# Minibinder variants against Nep1

The target was ribosomal RNA small subunit methyltransferase Nep1 from Thermoplasmata.

Target sequence: MLADSELELVPPEIASLPAVKRDAERRGKKAKELLLDSSLHHSAMKGLLDEKRRGRPDIVHISLLIANESILNREGMLDMAVHTRNNEAIKISPEMKVIKNYNRFKGLIEQLFKEGEVPPGNPLMRMESRGVTEIVNEINADKVIVLSENGEAKPLEDAFTENSACIIGGFPHGDFISNVKEIADEVIAIYPSPLPAWIALMEAIVAYERKFVKSYL

Starting binder sequence: MTEEELKLKQLKRIYRFYYGMLGIIEEILKNVVDNDDDDEENNLDNIEYAMRLLPEVSKEAEKQMKELQ

The predicted pose of the binder on its target:
């Protein structure tokens, strides 16, 4: 699970600013329908609370690409979930093909925020209002592990059980906003210094594969 | 674990990181080339997206290589 992910729509406070209006015009959308993206909106974000970490749909996109192409996913052994800074839960089917085009990926997530599911009827992604405790309880894992640089330094393979949940921060820097560390069975550091979210995700996937995937070398 | 075994484990981690991330960047760029439905602005945005990822991959790898020494 990616927790406290920096994934949100453009907040009303900046919707009229030039960088946001430019993006809205290019994409034929209303400002309120756009994902906040610091790569495009950074000049408009200068007054927002936490502006240096917000608007990072790229972290989620790259993480989902890694998960989608993993051996774990091919073996049918991986479920991905995204939790946002605003307590929205995105459940992602293992069968979903993650769109490689970034603007099309953002468009799909914008539709998900609007409709609550994509595609309608038999969704590959579904969004609900959920805190991390609710998501973790619904997963019903035997072991809940949080990755943090401030955790116990140990091999991640030693912590994994077959039915484990691994929680990684879906943010570029800083700490978890939610209470994930309080609900975890273990808080583990896999590296002495901060890692990008997608690196931490790749290391977790590989650690689980080496322990539990019989066809893994 | 011996010092040599730890060093080999770290080198293997750095190698998997580079190989995996370059593969993803390649897939993003291939999608730009292979997808004729996209307009020029969308294609440029995805090229720029891939260009932002490359330095992050390189910086992290350099950091891990320095820590290996």
């Amino acid at each position: 699970m990616l927790a406290d992910s920096e994934l949100e729509l453009v907040p009303p406070e900046i919707a009229s600013l030039p960088a946001v209006k430019r993006d809205a015009e290019r994409r034929g959308k209303k400002a309120k329908e756009l994902l906040l993206d610091s790569s495009l909106h950074h000049s408009a974000m200068k007054g927002l609370l936490d502006e240096k970490r917000r608007g990072r749909p790229d972290i989620v996109h790259i993480s989902l690409l890694i998960a989608n192409e993993s051996i774990l996913n091919r073996e049918g052994m991986l479920d991905m979930a995204v939790h946002t800074r605003n307590n929205e839960a995105i459940k992602i089917s293992p069968e979903m093909k993650v769109i490689k085009n970034y603007n099309r990926f953002k468009g799909l997530i914008e539709q998900l925020f609007k409709e609550g599911e994509v595609p309608p009827g038999n969704p590959l992604m579904r969004m609900e209002s959920r805190g991390v405790t609710e998501i973790v309880n619904e997963i019903n894992a035997d072991k809940v592990i949080v990755l943090s640089e401030n955790g116990e330094a140990k091999p991640l393979e030693d912590a994994f059980t077959e039915n484990s949940a691994c929680i990684i921060g879906g943010f570029p820097h800083g700490d978890f906003i939610s209470n994930v560390k309080e609900i975890a069975d273990e808080v583990i550091a896999i590296y002495p210094s901060p890692l990008p979210a997608w690196i931490a995700l790749m290391e977790a996937i590989v650690a689980y594969e080496r322990k539990f995937v019989k066809s893994y070398l | 674990m011996t010092e040599e075994e730890l060093k080999l484990k770290q080198l293997k981690r750095i190698y998997r990181f580079y190989y995996g991330m370059l593969g993803i960047i390649e897939e993003i760029l291939k999608n730009v080339v292979d997808n004729d439905d996209d307009d020029e602005e969308n294609n440029l945005d995805n090229i720029e997206y891939a260009m932002r990822l490359l330095p992050e991959v390189s910086k992290e790898a350099e950091k891990q290589m320095k820590e290996l020494q």

All structures here were computer models, and the binding outcomes were predicted from them rather than measured.

1. The first variant made the binder mutations N35Y and E67L. Loop residue N35 had grazed target R104, while E67 in helix 2 had lain against target Y191 and hydrogen-bonded to it. The variant underperformed the starting baseline in silico and could not be placed reliably on the target. Leucine's side chain cannot form that hydrogen bond, which may have contributed.

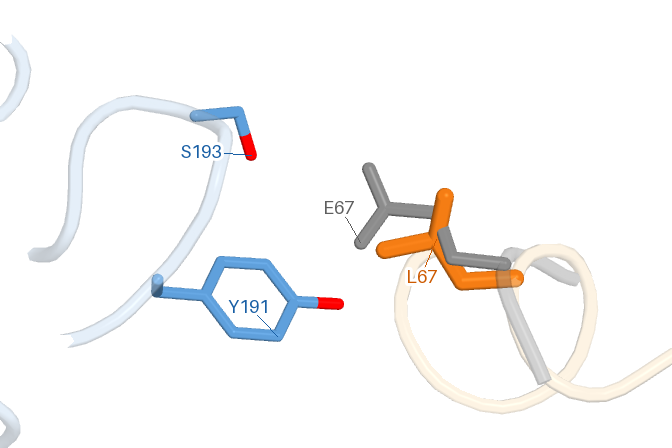
E67L is overlaid on the earlier pose near target Y191 and S193, with the old side chain gray, the new one orange and target residues blue. These views use one predicted model apiece and draw its polar contacts as dashes; the description keeps to bonds found in a majority of the models.

2. F17R replaced a helix 1 ring that rested on target I199, and D45P removed helix 2's salt bridge to target R26 and hydrogen bond to N103 at that position. In silico, the pair underperformed the baseline. No dependable binding mode emerged, plausibly because proline both removed those polar contacts and distorted the helix.

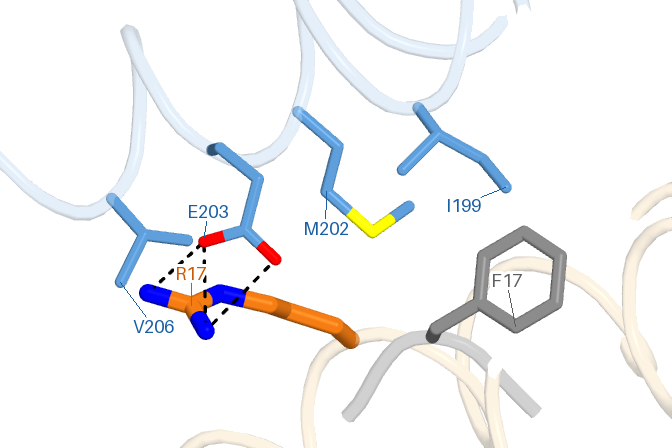
F17R is shown with target I199, M202, E203 and V206.

3. F17I altered the same contact with target I199. Alongside it, N46H changed a helix 2 residue hydrogen-bonded to target N101 and the Y102 backbone. This variant underperformed in silico, and its placement was uncertain. A rigid imidazole may have been unable to reproduce the amide's bonding geometry.

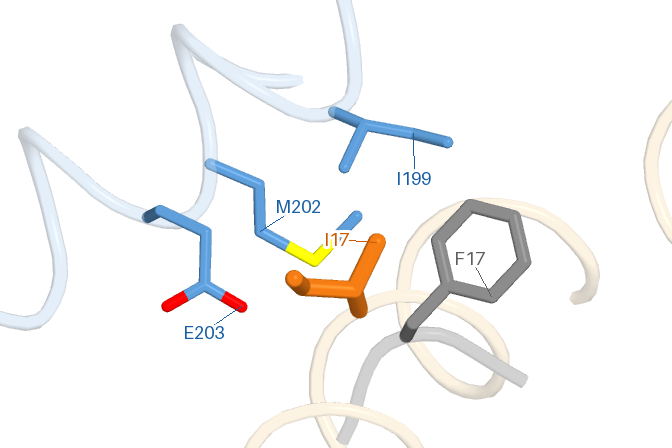
F17I is overlaid on the earlier pose beside target I199, M202 and E203.

4. Q64N and E67F changed two helix 2 residues that leaned on target Y191, with E67 also hydrogen-bonding to it. The baseline outperformed this variant in silico. There was no trustworthy pose to inspect, but a shorter amide and a nonpolar ring might both have fitted the tyrosine less well.

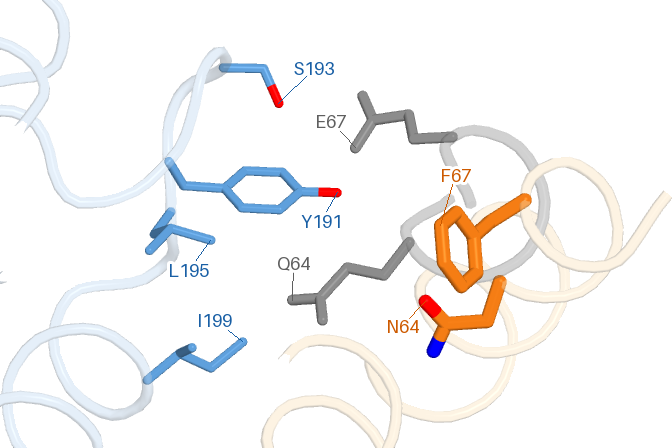
E67F and Q64N are overlaid on the earlier pose near target Y191, S193, L195 and I199.

5. E27G removed a helix 1 side chain resting on target K100, and N46Q lengthened the amide bonded to target N101 and the Y102 backbone. The variant outperformed the baseline by a wide margin in silico, and both mutations were carried forward. Q46 kept both hydrogen bonds and added packing against Y102, while G27 only brushed K100. Binder N42 gained a hydrogen bond to target N101, and binder I28 lost contact with target L65. Glutamine's extra methylene probably improved the fit, although neither mutation was tested alone.

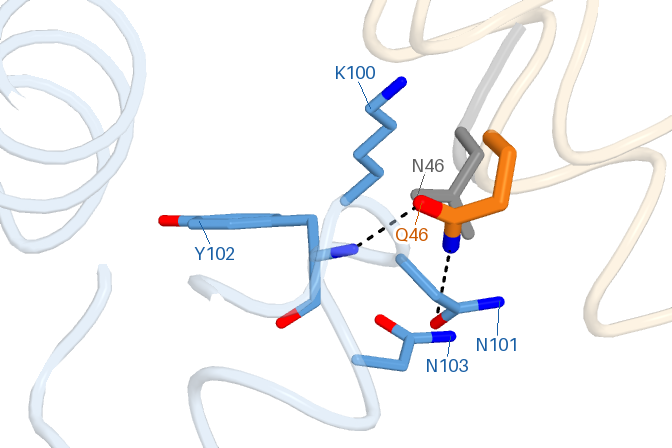
N46Q is shown with target K100, N101, Y102 and N103.

6. R16V and I24A both fell in helix 1. R16 had formed a salt bridge with target E203 and touched V206, close to the like-charged R210, while I24 had nestled against target I62, L65 and I66. The variant underperformed heavily in silico and gave no reliable pose. Losing a charge pair and hydrophobic bulk together was the likely cause.

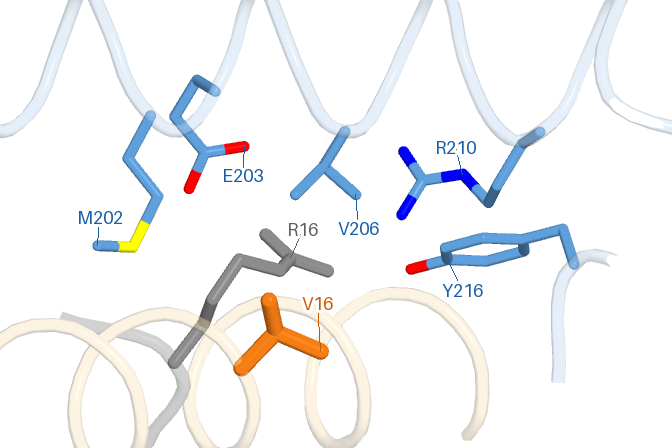
R16V appears beside target M202, E203, V206, R210 and Y216.

7. Q10Y enlarged a helix 1 residue that skimmed target Y191, and Q46F replaced the amide bonded to target N101 and the Y102 backbone. In silico, the baseline far outperformed this combination. Its binding mode was unresolved, but phenylalanine's ring could not have supplied the glutamine's hydrogen bonds.

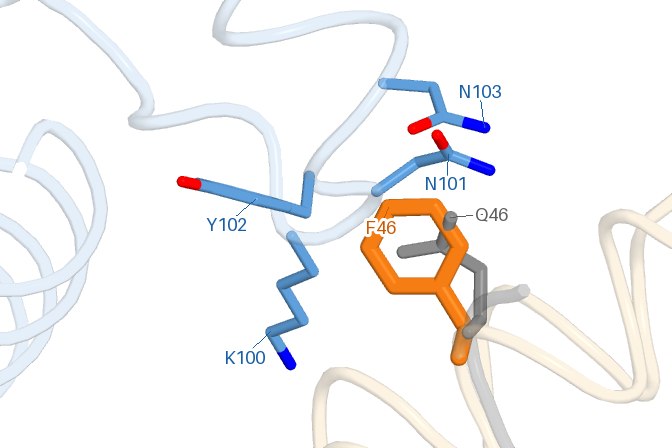
Q46F is overlaid on the earlier pose with target K100, N101, Y102 and N103.

8. Q46D and E60D shortened two helix 2 side chains, the first engaged with target N101 and Y102 and the second with target P196 and I199. The result greatly underperformed in silico, with no credible placement. Aspartate has less reach than either original and lacks glutamine's hydrogen-bond donor, so both contacts may have suffered.

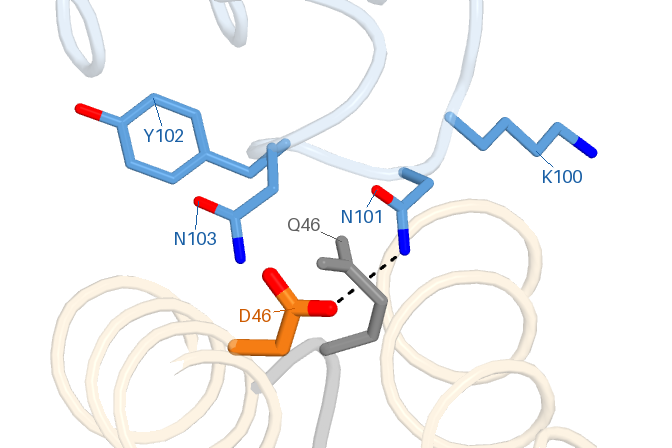
Q46D is drawn with target K100, N101, Y102 and N103.

9. D37G and E41A removed two binder acids. In the baseline, loop residue D37 formed a salt bridge with target R104, and E41 in helix 2 formed one with target R26. The variant performed about level in silico and was not kept. G37 made no lasting contact, and A41 hardly reached R26. These bridges seemed dispensable, perhaps because binder D38 and D45 could pair with the same arginines.

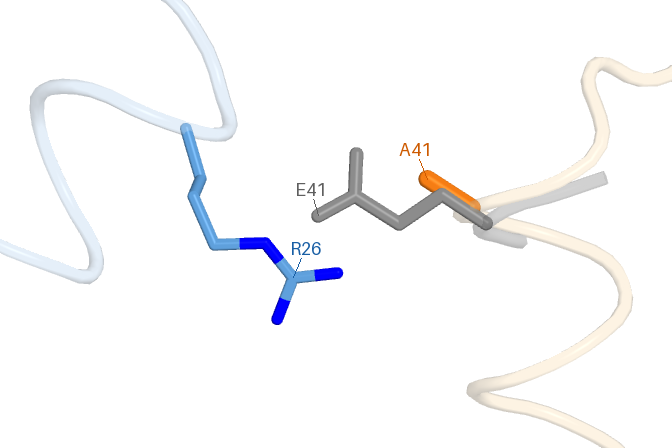
E41A is shown beside target R26.

10. E41Q neutralized a salt-bridge partner of target R26, while Q46H replaced the amide facing target N101 and Y102. The variant underperformed severely in silico and lacked a dependable pose. Because losing the charge at binder position 41 had been tolerated in variant 9, histidine was the likelier cause.

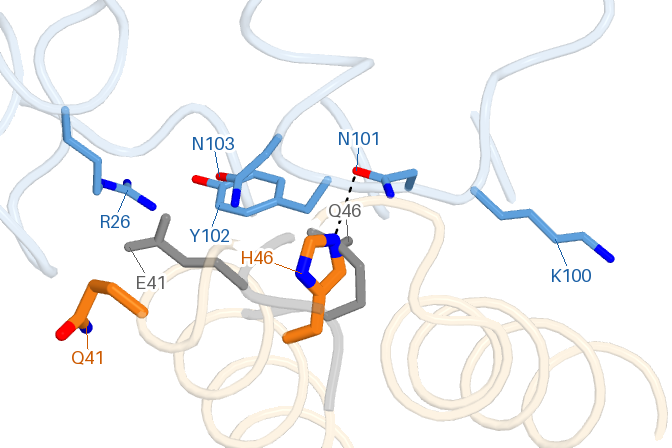
Q46H and E41Q appear with target R26, K100, N101, Y102 and N103.

11. G20A added a methyl group where helix 1 grazed target M202, and Q46N restored the shorter amide opposite target N101 and Y102. This pair underperformed in silico. A20 settled against M202, and N46 retained both hydrogen bonds but no longer packed against Y102. That supported a role for glutamine's length, though an effect of A20 could not be excluded.

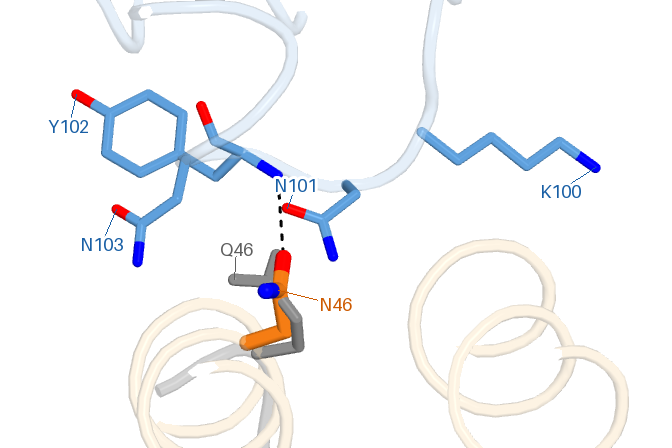
Q46N is shown with target K100, N101, Y102 and N103.

12. I24L moved the branch point of the side chain touching target I62, L65 and I66, and Q46H changed the partner of target N101 and Y102. The baseline outperformed the variant by a large margin in silico. No pose could be trusted, as with each earlier histidine at binder position 46, which made that residue the main suspect.

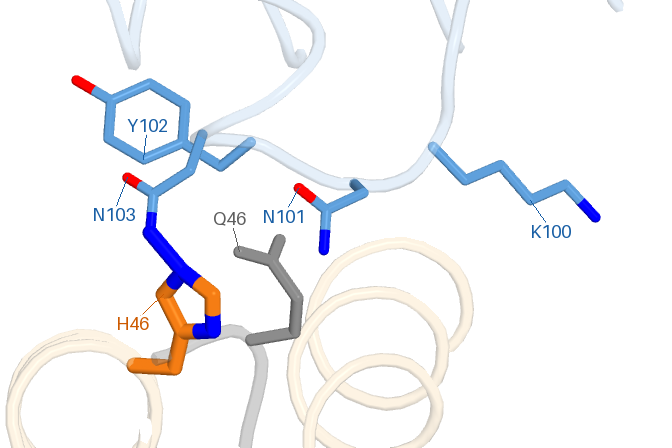
Q46H is drawn beside target K100, N101, Y102 and N103.

13. F17N exchanged the ring on target I199 for a small amide, and M65L changed a helix 2 residue with no persistent target contact. The variant outperformed the baseline in silico and replaced it. N17 hydrogen-bonded to target E203, while L65 stayed out of the interface. Binder I28, V57 and Q64 gained contacts with target L65, W198 and Y191, respectively. A compact polar residue may have satisfied E203 and let the helices settle better, though M65L could have helped indirectly.

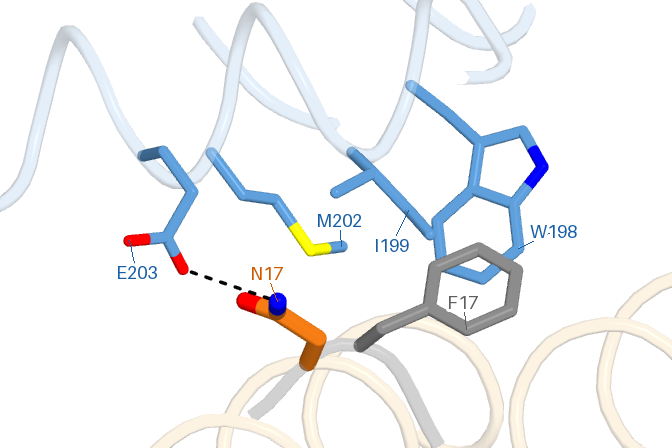
F17N appears with target W198, I199, M202 and E203.

14. R13Y replaced a helix 1 arginine lying against target E203. N42E put a charge on a helix 2 position that hydrogen-bonded to target N101 and touched N103. In silico, the variant underperformed by a wide margin. Y13 still touched E203 and E42 bonded to both asparagines, but binder Q46 lost its bond to N101 and binder E67 its packing on target Y191. These modest shifts did not readily explain so large a drop.

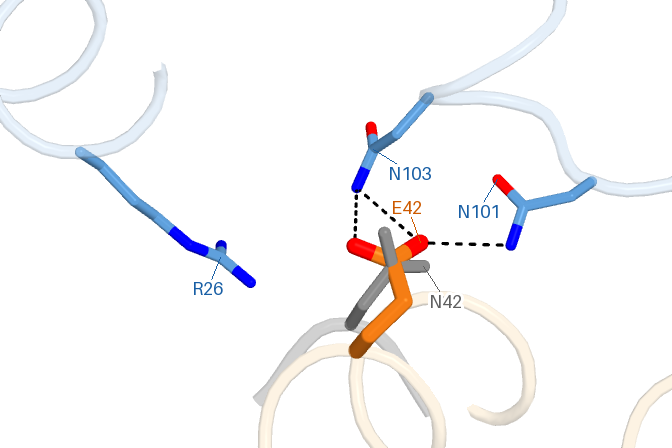
N42E is shown with target R26, N101 and N103.

15. R13N shortened the residue beside target E203. Y49L removed a helix 2 ring that sat against target D58, H61, I62 and Y102 and hydrogen-bonded to H61. The variant greatly underperformed in silico and had no reliable placement. Leucine lacks both tyrosine's broad face and its hydroxyl, a plausible reason, although R13N may have shared the cost.

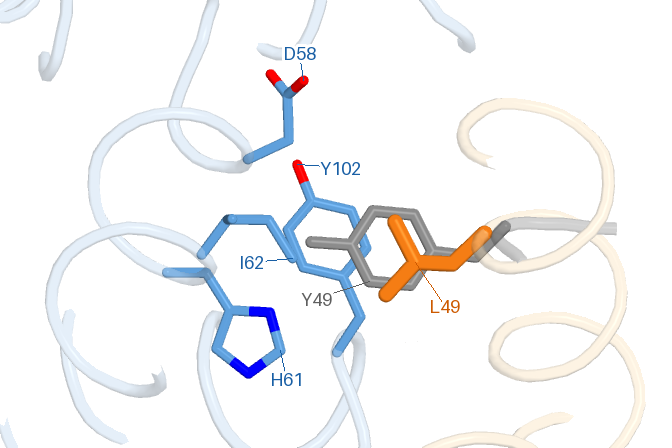
Y49L is overlaid on the earlier pose among target D58, H61, I62 and Y102.

16. R13F and N31E changed helix 1 residues touching target E203 and K100, respectively. The baseline outperformed this pair in silico. F13 contacted target Y191, I199 and E203, and E31 stayed on K100. Binder Q46 traded its bond to target N101 for one to the K100 backbone and stopped packing on Y102. Binder K63 gained a hydrogen bond to target S193, while binder N42 lost its packing on target N103. The disturbance around Q46, or the loss of arginine's charge, may have outweighed the gains.

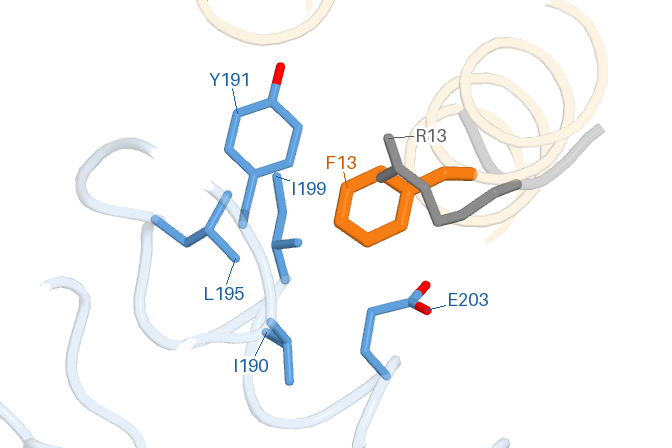
R13F is drawn with target I190, Y191, L195, I199 and E203.

17. R13V replaced the arginine against target E203, and D37Q neutralized a loop residue that by then only grazed target R104. The variant underperformed in silico. Both contacts persisted and binder N17 gained one with target M202, so the contacts gave no clear explanation. Every variant lacking R13 had underperformed, suggesting that positive charge near E203 helped.

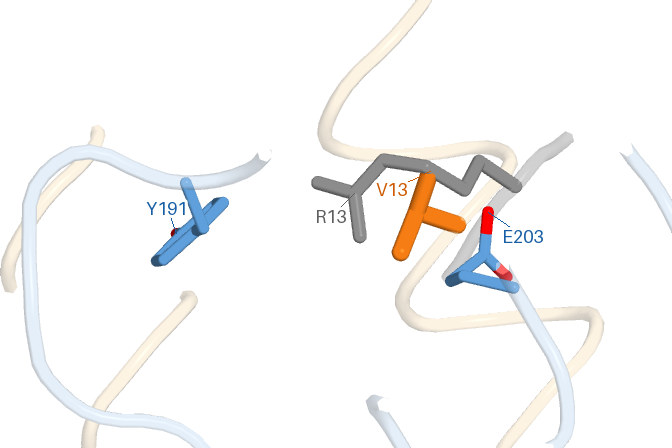
R13V appears beside target Y191 and E203.

18. P55D and V57A both lay in helix 2, where P55 had no lasting target contact and V57 rested on target W198. The variant outperformed the baseline in silico, and both mutations were kept. D55 stayed clear of the target and A57 still touched W198. The only added interaction was a potentially repulsive one between binder E56 and target D58, so contacts did not explain the gain. A more stable helix was a plausible reason, since proline disrupts helices and alanine suits them better than valine.

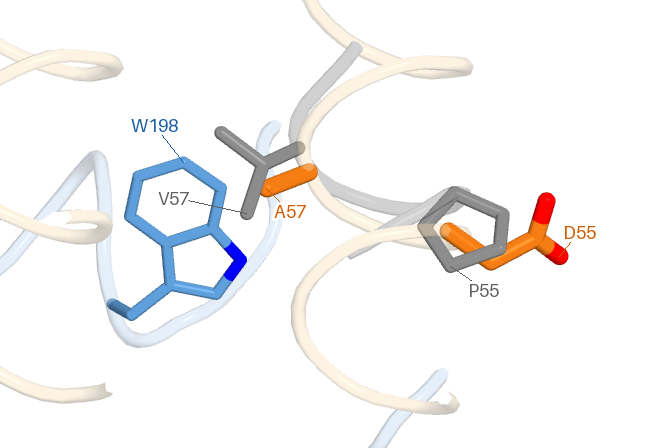
V57A and P55D are shown with target W198.

Variant 18 was the best design overall. It carried F17N, E27G, N46Q, P55D, V57A and M65L, far outperformed the start in silico, and had a confidently predicted interface.

Final binder sequence: MTEEELKLKQLKRIYRNYYGMLGIIEGILKNVVDNDDDDEENNLDQIEYAMRLLDEASKEAEKQLKELQ

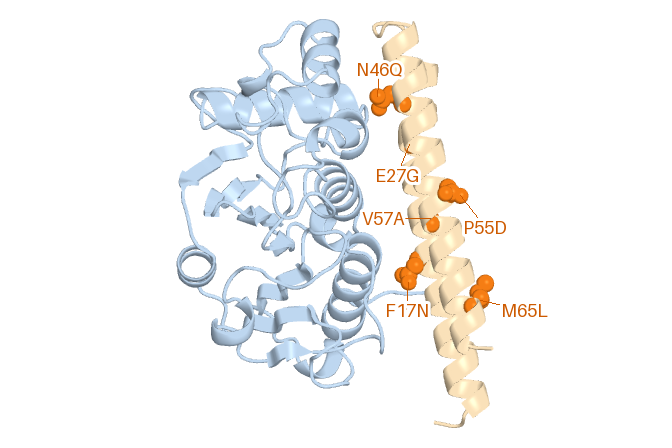
The final complex is shown with the target pale blue, the binder pale orange and side chains that differ from the start as orange spheres.

Because mutations came in pairs, preferences at single positions remained inferences. Around target N101 and Y102, the predictions favored glutamine at binder position 46, an amide long enough to pack against both while bonding to the Y102 backbone. In the final model, binder D38 and N42 supplied the hydrogen bonds to N101. Binder D38 and D45 paired with target R104 and R26, and binder Y49 offered a ring and hydroxyl to target H61.

Near target E203, the predictions favored arginines at binder positions 13 and 16 and a small amide at 17. Hydrophobic binder residues M21, I24, I28, L53 and A57 covered target I62, L65, I66 and W198, while binder Q64 and E67 met target Y191. The acids at binder positions 37 and 41 appeared optional. The predictions argued against prolines in helix 2, rings or shorter side chains at 46, an acid at 42, and trimming the bulk of I24 or Y49.